User: An arginine juts from the target's first helix, amid charged neighbours and beside a nonpolar patch. The target is a TraR/DksA C4-type zinc finger protein from Acidimicrobiia. How does my minibinder meet this site?

Target: MAPLTDTERSGLRDQLLDERVRMERQLASLERNFAELVESADLQPPDDEHDPDATTAYDRAQITSLATATRAQLVNVDRALAAIEDGLYGACERCGRSIGVARLQALPAATRCVTCAATG

Starting binder: SKVEKEFVKLRKKVHKKLDKLEEKDEKVADKLEIKLRIAFQAFEQGDAEKALKELKELEKEIDNQ

Predicted starting complex, target first:
């Protein structure tokens, strides 16, 4: 019994395409929020002990970290889409067994089954 | 697992609500997309219970718009 039907594979491909669009939108939103924080800092430079509400260094670092993670996940999404085209999607990269449709529906860019993911 | 299945169902519901909110108020929807990214990141890191909690809170926030 194949681990993914043609219908399941097509649905996961559509989900990956939707996720890519949403992550691109999220990244654009993060870039706009970062730019707003920088622009506010230029108009109201922060004091040593007090940052303006819109321009804190903590907020910039948080946005940068999230943008970095989002870019990394976009790479994973694109790899999963390529794997679908190559016929390799759904097999655990470590053990070769099926990742499972439930796990793929939750994490479409997953490359390892639950067991291999848990072992690190 | 049950938590993962609930997360997947709620994520689909939240996606639809955010798409509708974007039509009404793109700026608010954009900021809430960041919170969606945060919840999904927690899920990706293996903390499915935290991710589900954050997603439920996000749904409430969307409904209050």

Model: The structures and binding outcomes here are all computed, with no measured affinities to back them. That arginine is target R22, and binder H15, D19 and E33 gather around it. The binder's first helix also reaches target E19, R25 and A106, while its second runs from target R32 past L66 and M23 to L107.

User: What does H15→R/E33→S/I34→H/L36→H do to the binder?

Model: Binder H15 hydrogen-bonds to target R22, E33 forms salt bridges with target R22 and R25, I34 rests against target S29, L30 and N33, and L36 grazes target Q26. Predicted affinity falls sharply, and no reliable bound arrangement emerges. Removing an acid and adding an arginine near target arginines may cause repulsion, but no swap can be singled out.

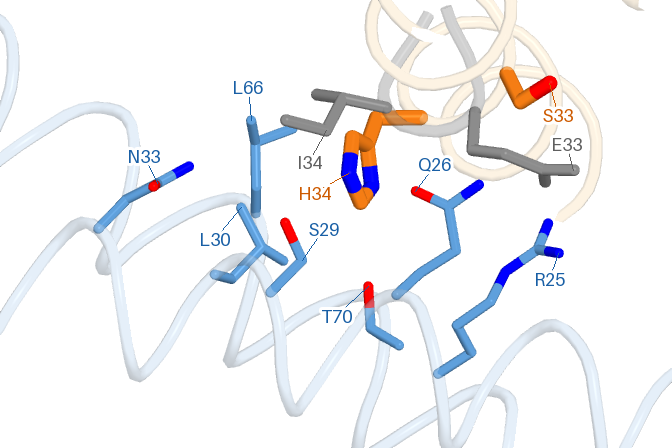
Binder I34→H and E33→S appear near target R25, Q26, S29 and L30, with old side chains gray, new ones orange and target residues blue. Only one of the repeated predictions is pictured each time, with dashes for its possible hydrogen bonds; only those that persist from model to model count as bonds in the text.

User: And E44→K on the starting binder?

Model: Binder E44 hydrogen-bonds to target Q73 and lies against target L107. The mutant is a large predicted loss, with no dependable placement on the target. Lysine reverses the charge and cannot accept a hydrogen bond, and either change could matter.

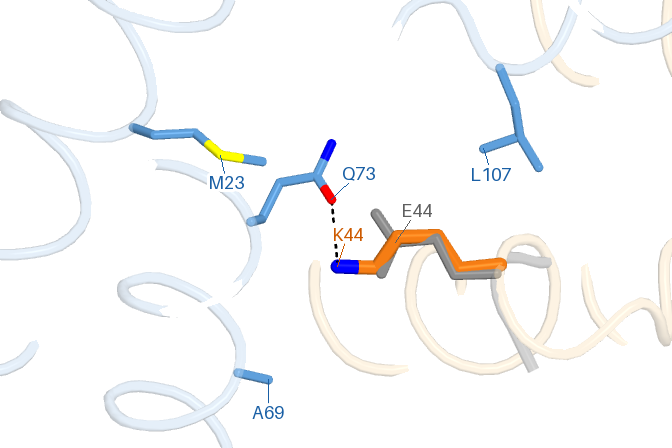
Binder E44→K is shown with target M23, A69, Q73 and L107.

User: How does F43→E fare?

Model: Binder F43 covers target A106 and L107. Predicted binding is about unchanged, so the start remains the running best. The glutamate keeps those contacts and adds a backbone hydrogen bond with target R103. As the binder shifts, its E26 takes over from D30 in pairing with target R32, so gains and losses may cancel.

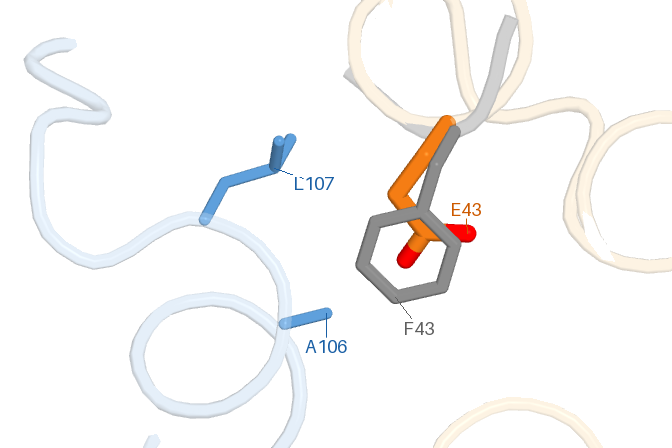
Binder F43→E sits by target A106 and L107, with the old binder overlaid on the new pose.

User: What about R11→Q?

Model: Binder R11 forms a salt bridge with target E19 and hydrogen-bonds to the backbone of target A106. The swap is predicted to destabilize the complex greatly, leaving no trustworthy pose. Glutamine, shorter and neutral, probably cannot tie those parts of the target together.

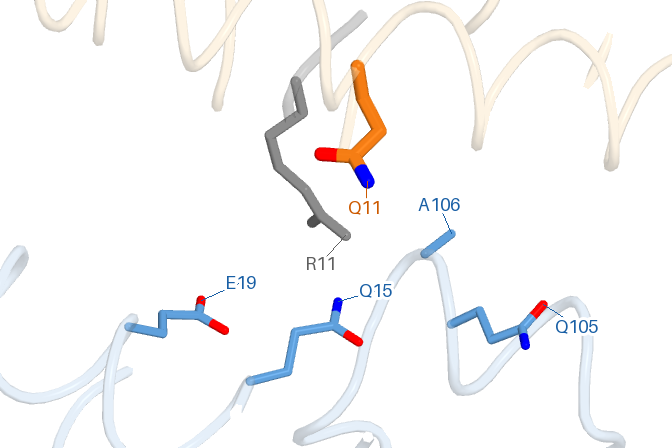
Binder R11→Q is shown among target Q15, E19, Q105 and A106.

User: What happens with V8→A/E26→Q/E33→N/R37→F?

Model: Binder V8 touches target A106, E26 has no lasting partner, E33 pairs with target R22 and R25, and R37 lies along target Q26, L66 and T70. This mutant ranks better and becomes the running best. In a shifted pose, binder F37 nestles against target M23, A69, T70 and Q73. Binder A8 still meets target A106, binder Q26 hydrogen-bonds to target S29, and binder N33 gives up the salt bridges. A ring plausibly suits that largely nonpolar patch better than arginine, though the swaps are not separated.

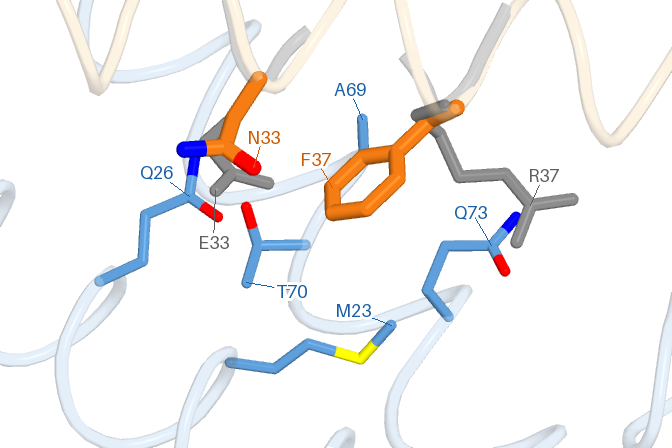
Binder R37→F and E33→N face target M23, Q26, A69, T70 and Q73, with the old binder overlaid on the new pose.

User: From there, what does F37→Q/E44→A do?

Model: Binder F37 occupies the patch around target M23, while E44 now touches target L107 and makes a backbone hydrogen bond with target R103. The pair is predicted to diminish binding. Binder Q37 only skims target Q26 and Q73, and A44 keeps the backbone bond but loses target L107. Reduced packing at either position could be responsible.

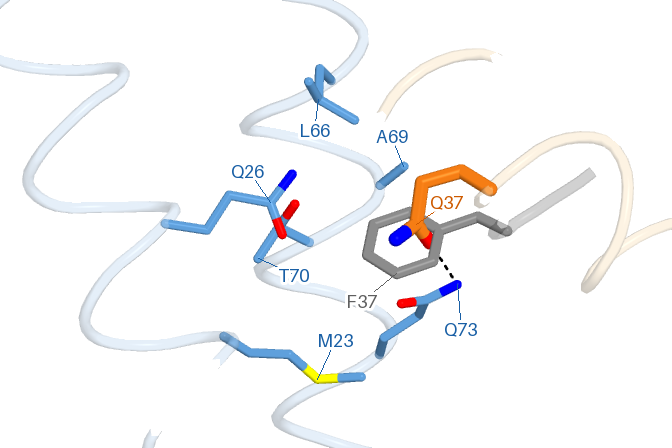
Binder F37→Q is shown with target M23, Q26, A69, T70 and Q73.

User: And Q45→I?

Model: Binder Q45 just brushes target A117 and A118. Predicted affinity rises, and the swap joins the running best. Isoleucine brushes the same alanines and target V114. A nonpolar side chain may suit that edge, but such faint contacts explain little.

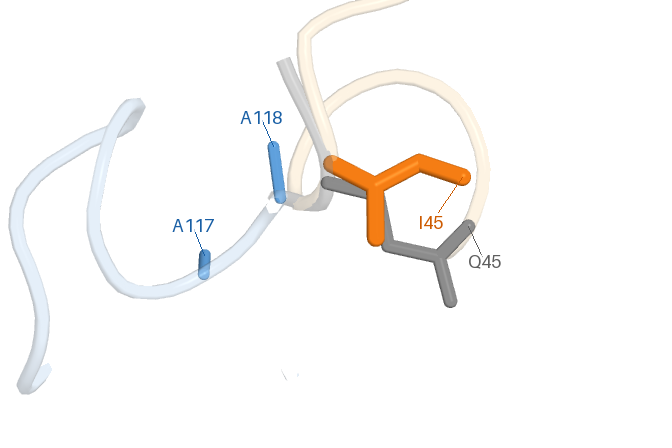
Binder Q45→I lies near target A117 and A118.

User: How about K12→Y/N33→Q/F43→A/G46→K?

Model: Binder K12 and G46 lightly touch target Q15 and V114 respectively, binder N33 leans on target Q26, and F43 covers target A106 and L107. The mutant ranks far worse and has no convincing docked position. Losing the ring or replacing a flexible loop glycine might contribute, but the effects are entangled.

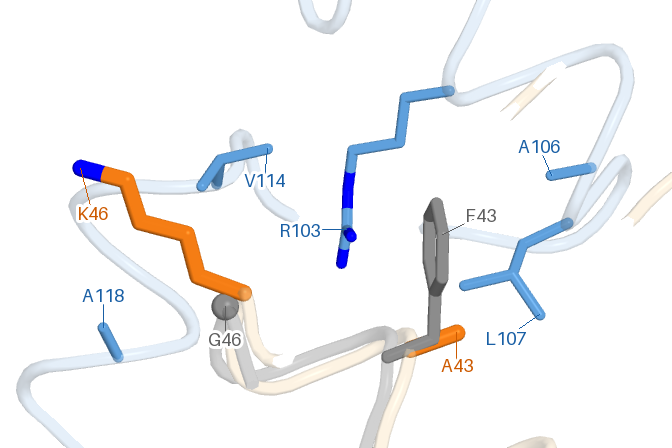
Binder F43→A and G46→K appear with target R103, A106, L107, V114 and A118.

User: What comes of R11→M/E44→V?

Model: Binder R11 links target E19 and A106, and E44 meets target R103 and L107. A large predicted loss follows, with the binder's placement uncertain. Methionine, like glutamine before it, cannot form the salt bridge, which is a likely cause, although valine may add to the cost.

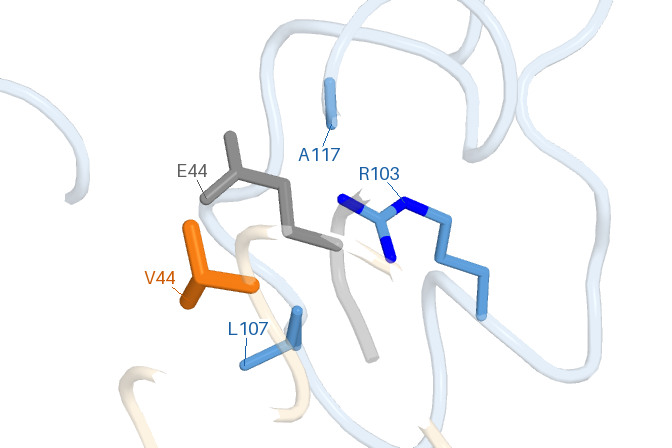
Binder E44→V is shown beside target R103, L107 and A117.

User: What does Q26→P do?

Model: Binder Q26 hydrogen-bonds to target R32 in the running best. Predicted affinity falls. Proline finds no lasting partner, and binder K27 and D30 lose their packing against target N33 and L30 respectively. Lacking a backbone amide hydrogen, proline may also distort the start of the second helix.

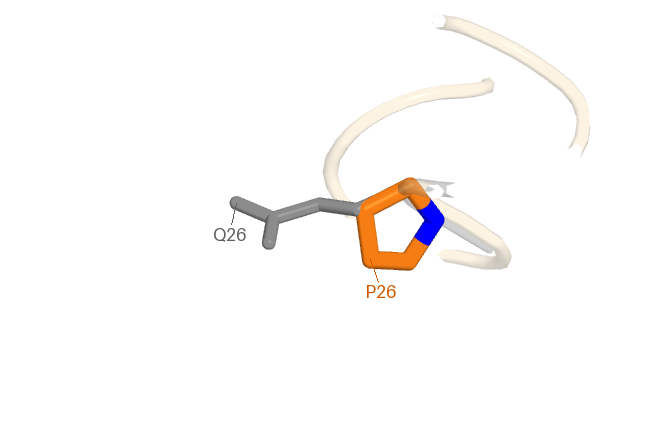
Binder Q26→P is shown with the old binder overlaid on the new pose and no target residue near enough to draw.

User: And Q41→I?

Model: Binder Q41 makes no consistent contact with the target. The swap is predicted to boost binding and is carried forward. Isoleucine makes none either, so its own contacts do not explain the result. The binder shifts, and its E4 gains a salt bridge to target R103 and a hydrogen bond to that residue's backbone, while binder F7, D19 and K27 lose contacts. The benefit may be indirect.

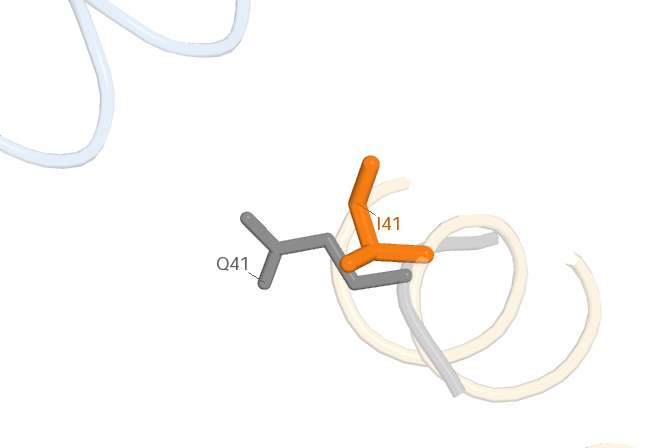
Binder Q41→I appears with the old binder overlaid on the new pose and no target residue within drawing range.

User: How does I34→F compare?

Model: Binder I34 tucks among target Q26, L30 and L66. The mutant ranks worse. The ring meets target L66 and A69 instead, and binder E4 lets go of target R103, though other first-helix contacts form. The bulkier side chain may seat the binder differently.

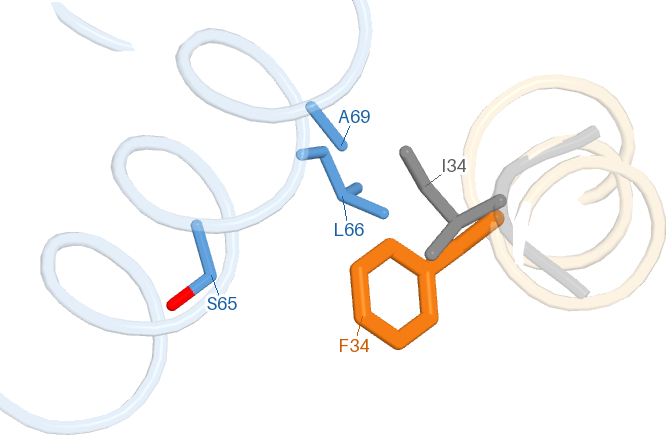
Binder I34→F lies by target S65, L66 and A69, with the old binder overlaid on the new pose.

User: What about F7→L/D30→S/I34→Y/F40→Q?

Model: Binder F7 grazes target A106, D30 bonds with target S29 and R32, I34 sits by target L30 and L66, and F40 presses on target Q73 and L107. Predicted affinity falls steeply, and no credible pose remains. The combination removes an acid and nonpolar surface while again putting a ring at position 34, any of which could hurt.

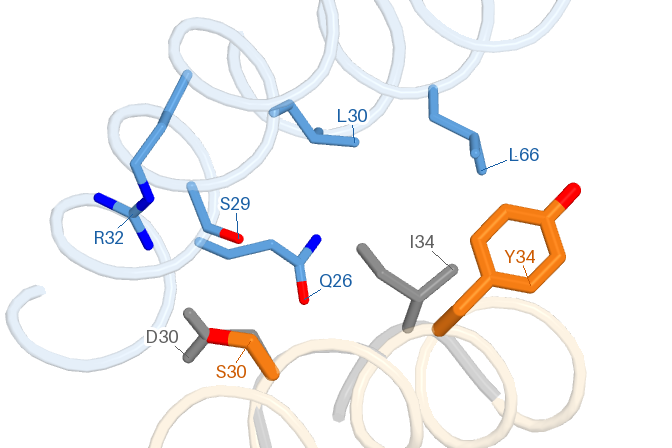
Binder D30→S and I34→Y appear near target S29, L30, R32 and L66, with the mutant overlaid on the earlier pose.

User: What happens with E4→R/F7→Y?

Model: Binder E4 pairs with target R103 and touches target A102 and A106, which binder F7 only just reaches. The mutant is predicted to destabilize the complex severely, and its bound geometry is unresolved. An arginine facing target R103 would plausibly be repelled, though the tyrosine's share is unknown.

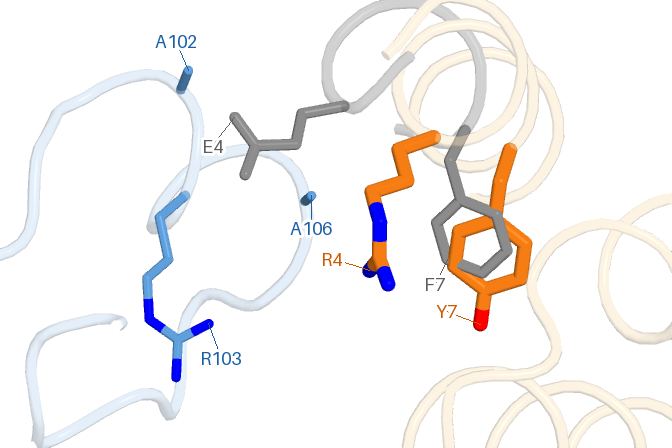
Binder E4→R and F7→Y are shown with target A102, R103 and A106.

User: And E4→L alone?

Model: Binder E4 engages both the charge and the backbone of target R103. This swap ranks far worse. Leucine still lies against target A102 and R103 but makes no polar bonds, and binder K5 loses target A102. Packing alone apparently cannot replace the acid.

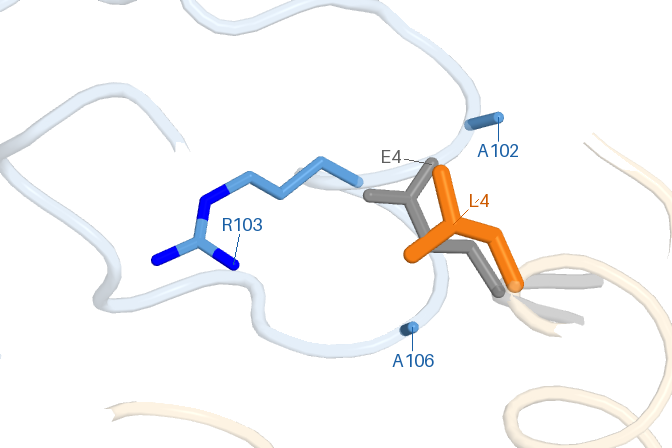
Binder E4→L sits beside target A102, R103 and A106.

User: How does F43→Q fare?

Model: Binder F43 still covers target A106 and L107. The result is a predicted loss. Glutamine keeps those contacts and adds a backbone hydrogen bond with target R103, but the binder moves and its E4 loses its bonds to that arginine. This may be why glutamate at position 43 is tolerated in the starting binder, which has no such bonds to lose.

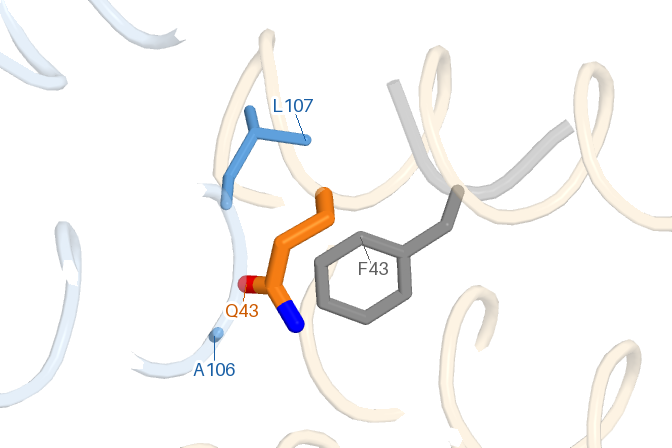
Binder F43→Q is shown against target A106 and L107.

User: What does E22→R/N33→E do?

Model: Binder E22 forms a salt bridge with target R25, and binder N33 hardly reaches target Q26. The pair brings a predicted gain and becomes the running best. The restored binder E33 pairs with target R22, while the binder's new R22 lies against target R25 despite their like charges. The recovered salt bridge may outweigh that repulsion, but neither swap is tested alone.

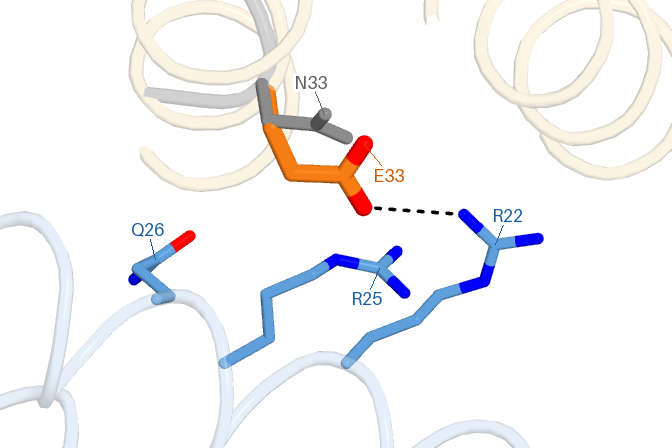
Binder N33→E appears with target R22, R25 and Q26.

User: And F7→Y/R22→Q/D30→A/E33→M?

Model: Binder F7 skims target A106, binder R22 rests on target R25, and binder D30 and E33 pair with target R32 and R22 respectively. The mutant is predicted to diminish binding greatly, with no reliable pose. Stripping acids from opposite the target's arginines is a plausible cause, though the other swaps may contribute.

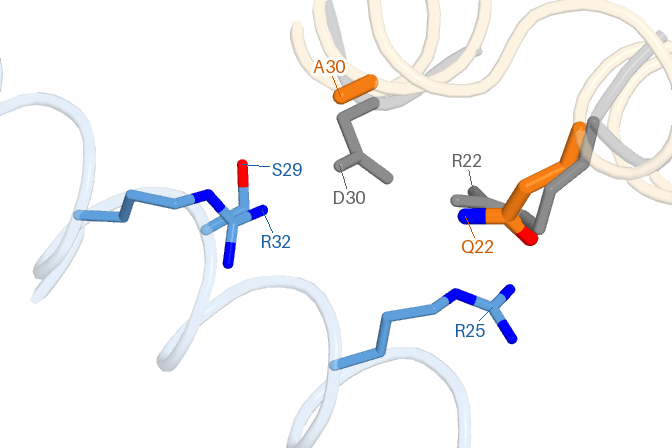
Binder D30→A and R22→Q appear near target R25, S29 and R32, with the mutant overlaid on the earlier pose.

User: Which design ranks best overall?

Model: The one carrying V8→A/E22→R/E26→Q/R37→F/Q41→I/Q45→I, with position 33 back at its original glutamate. It ranks far better than the start, and its interface is predicted with confidence.

Its sequence: SKVEKEFAKLRKKVHKKLDKLREKDQKVADKLEIKLFIAFIAFEIGDAEKALKELKELEKEIDNQ

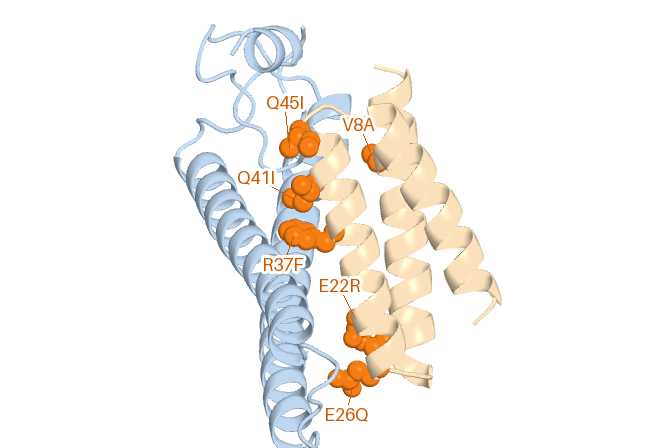
The whole final complex shows the target in pale blue and the binder in pale orange, with side chains that differ from the start as orange spheres.

User: So what does this target want from a binder?

Model: The predictions favor a nonpolar centre bordered by complementary charges. Single swaps most clearly support binder E4 facing target R103, binder R11 facing target E19, and glutamate over lysine at binder position 44. Acids at binder positions 19, 30 and 33 meet target R22 and R32, though their individual worth is untested.

In the centre, the predictions favor isoleucine at binder position 34 against target L30 and L66, and phenylalanines at 37, 40 and 43 across target M23, Q73, A106 and L107. The evidence for 37 and 40 comes only from combined swaps. Isoleucines at 41 and 45 are also favored, despite little direct contact.

The changes they disfavor in the binder are neutral replacements at 4 or 11, proline at 26, an aromatic ring at 34, glutamine at 43 and lysine at 44.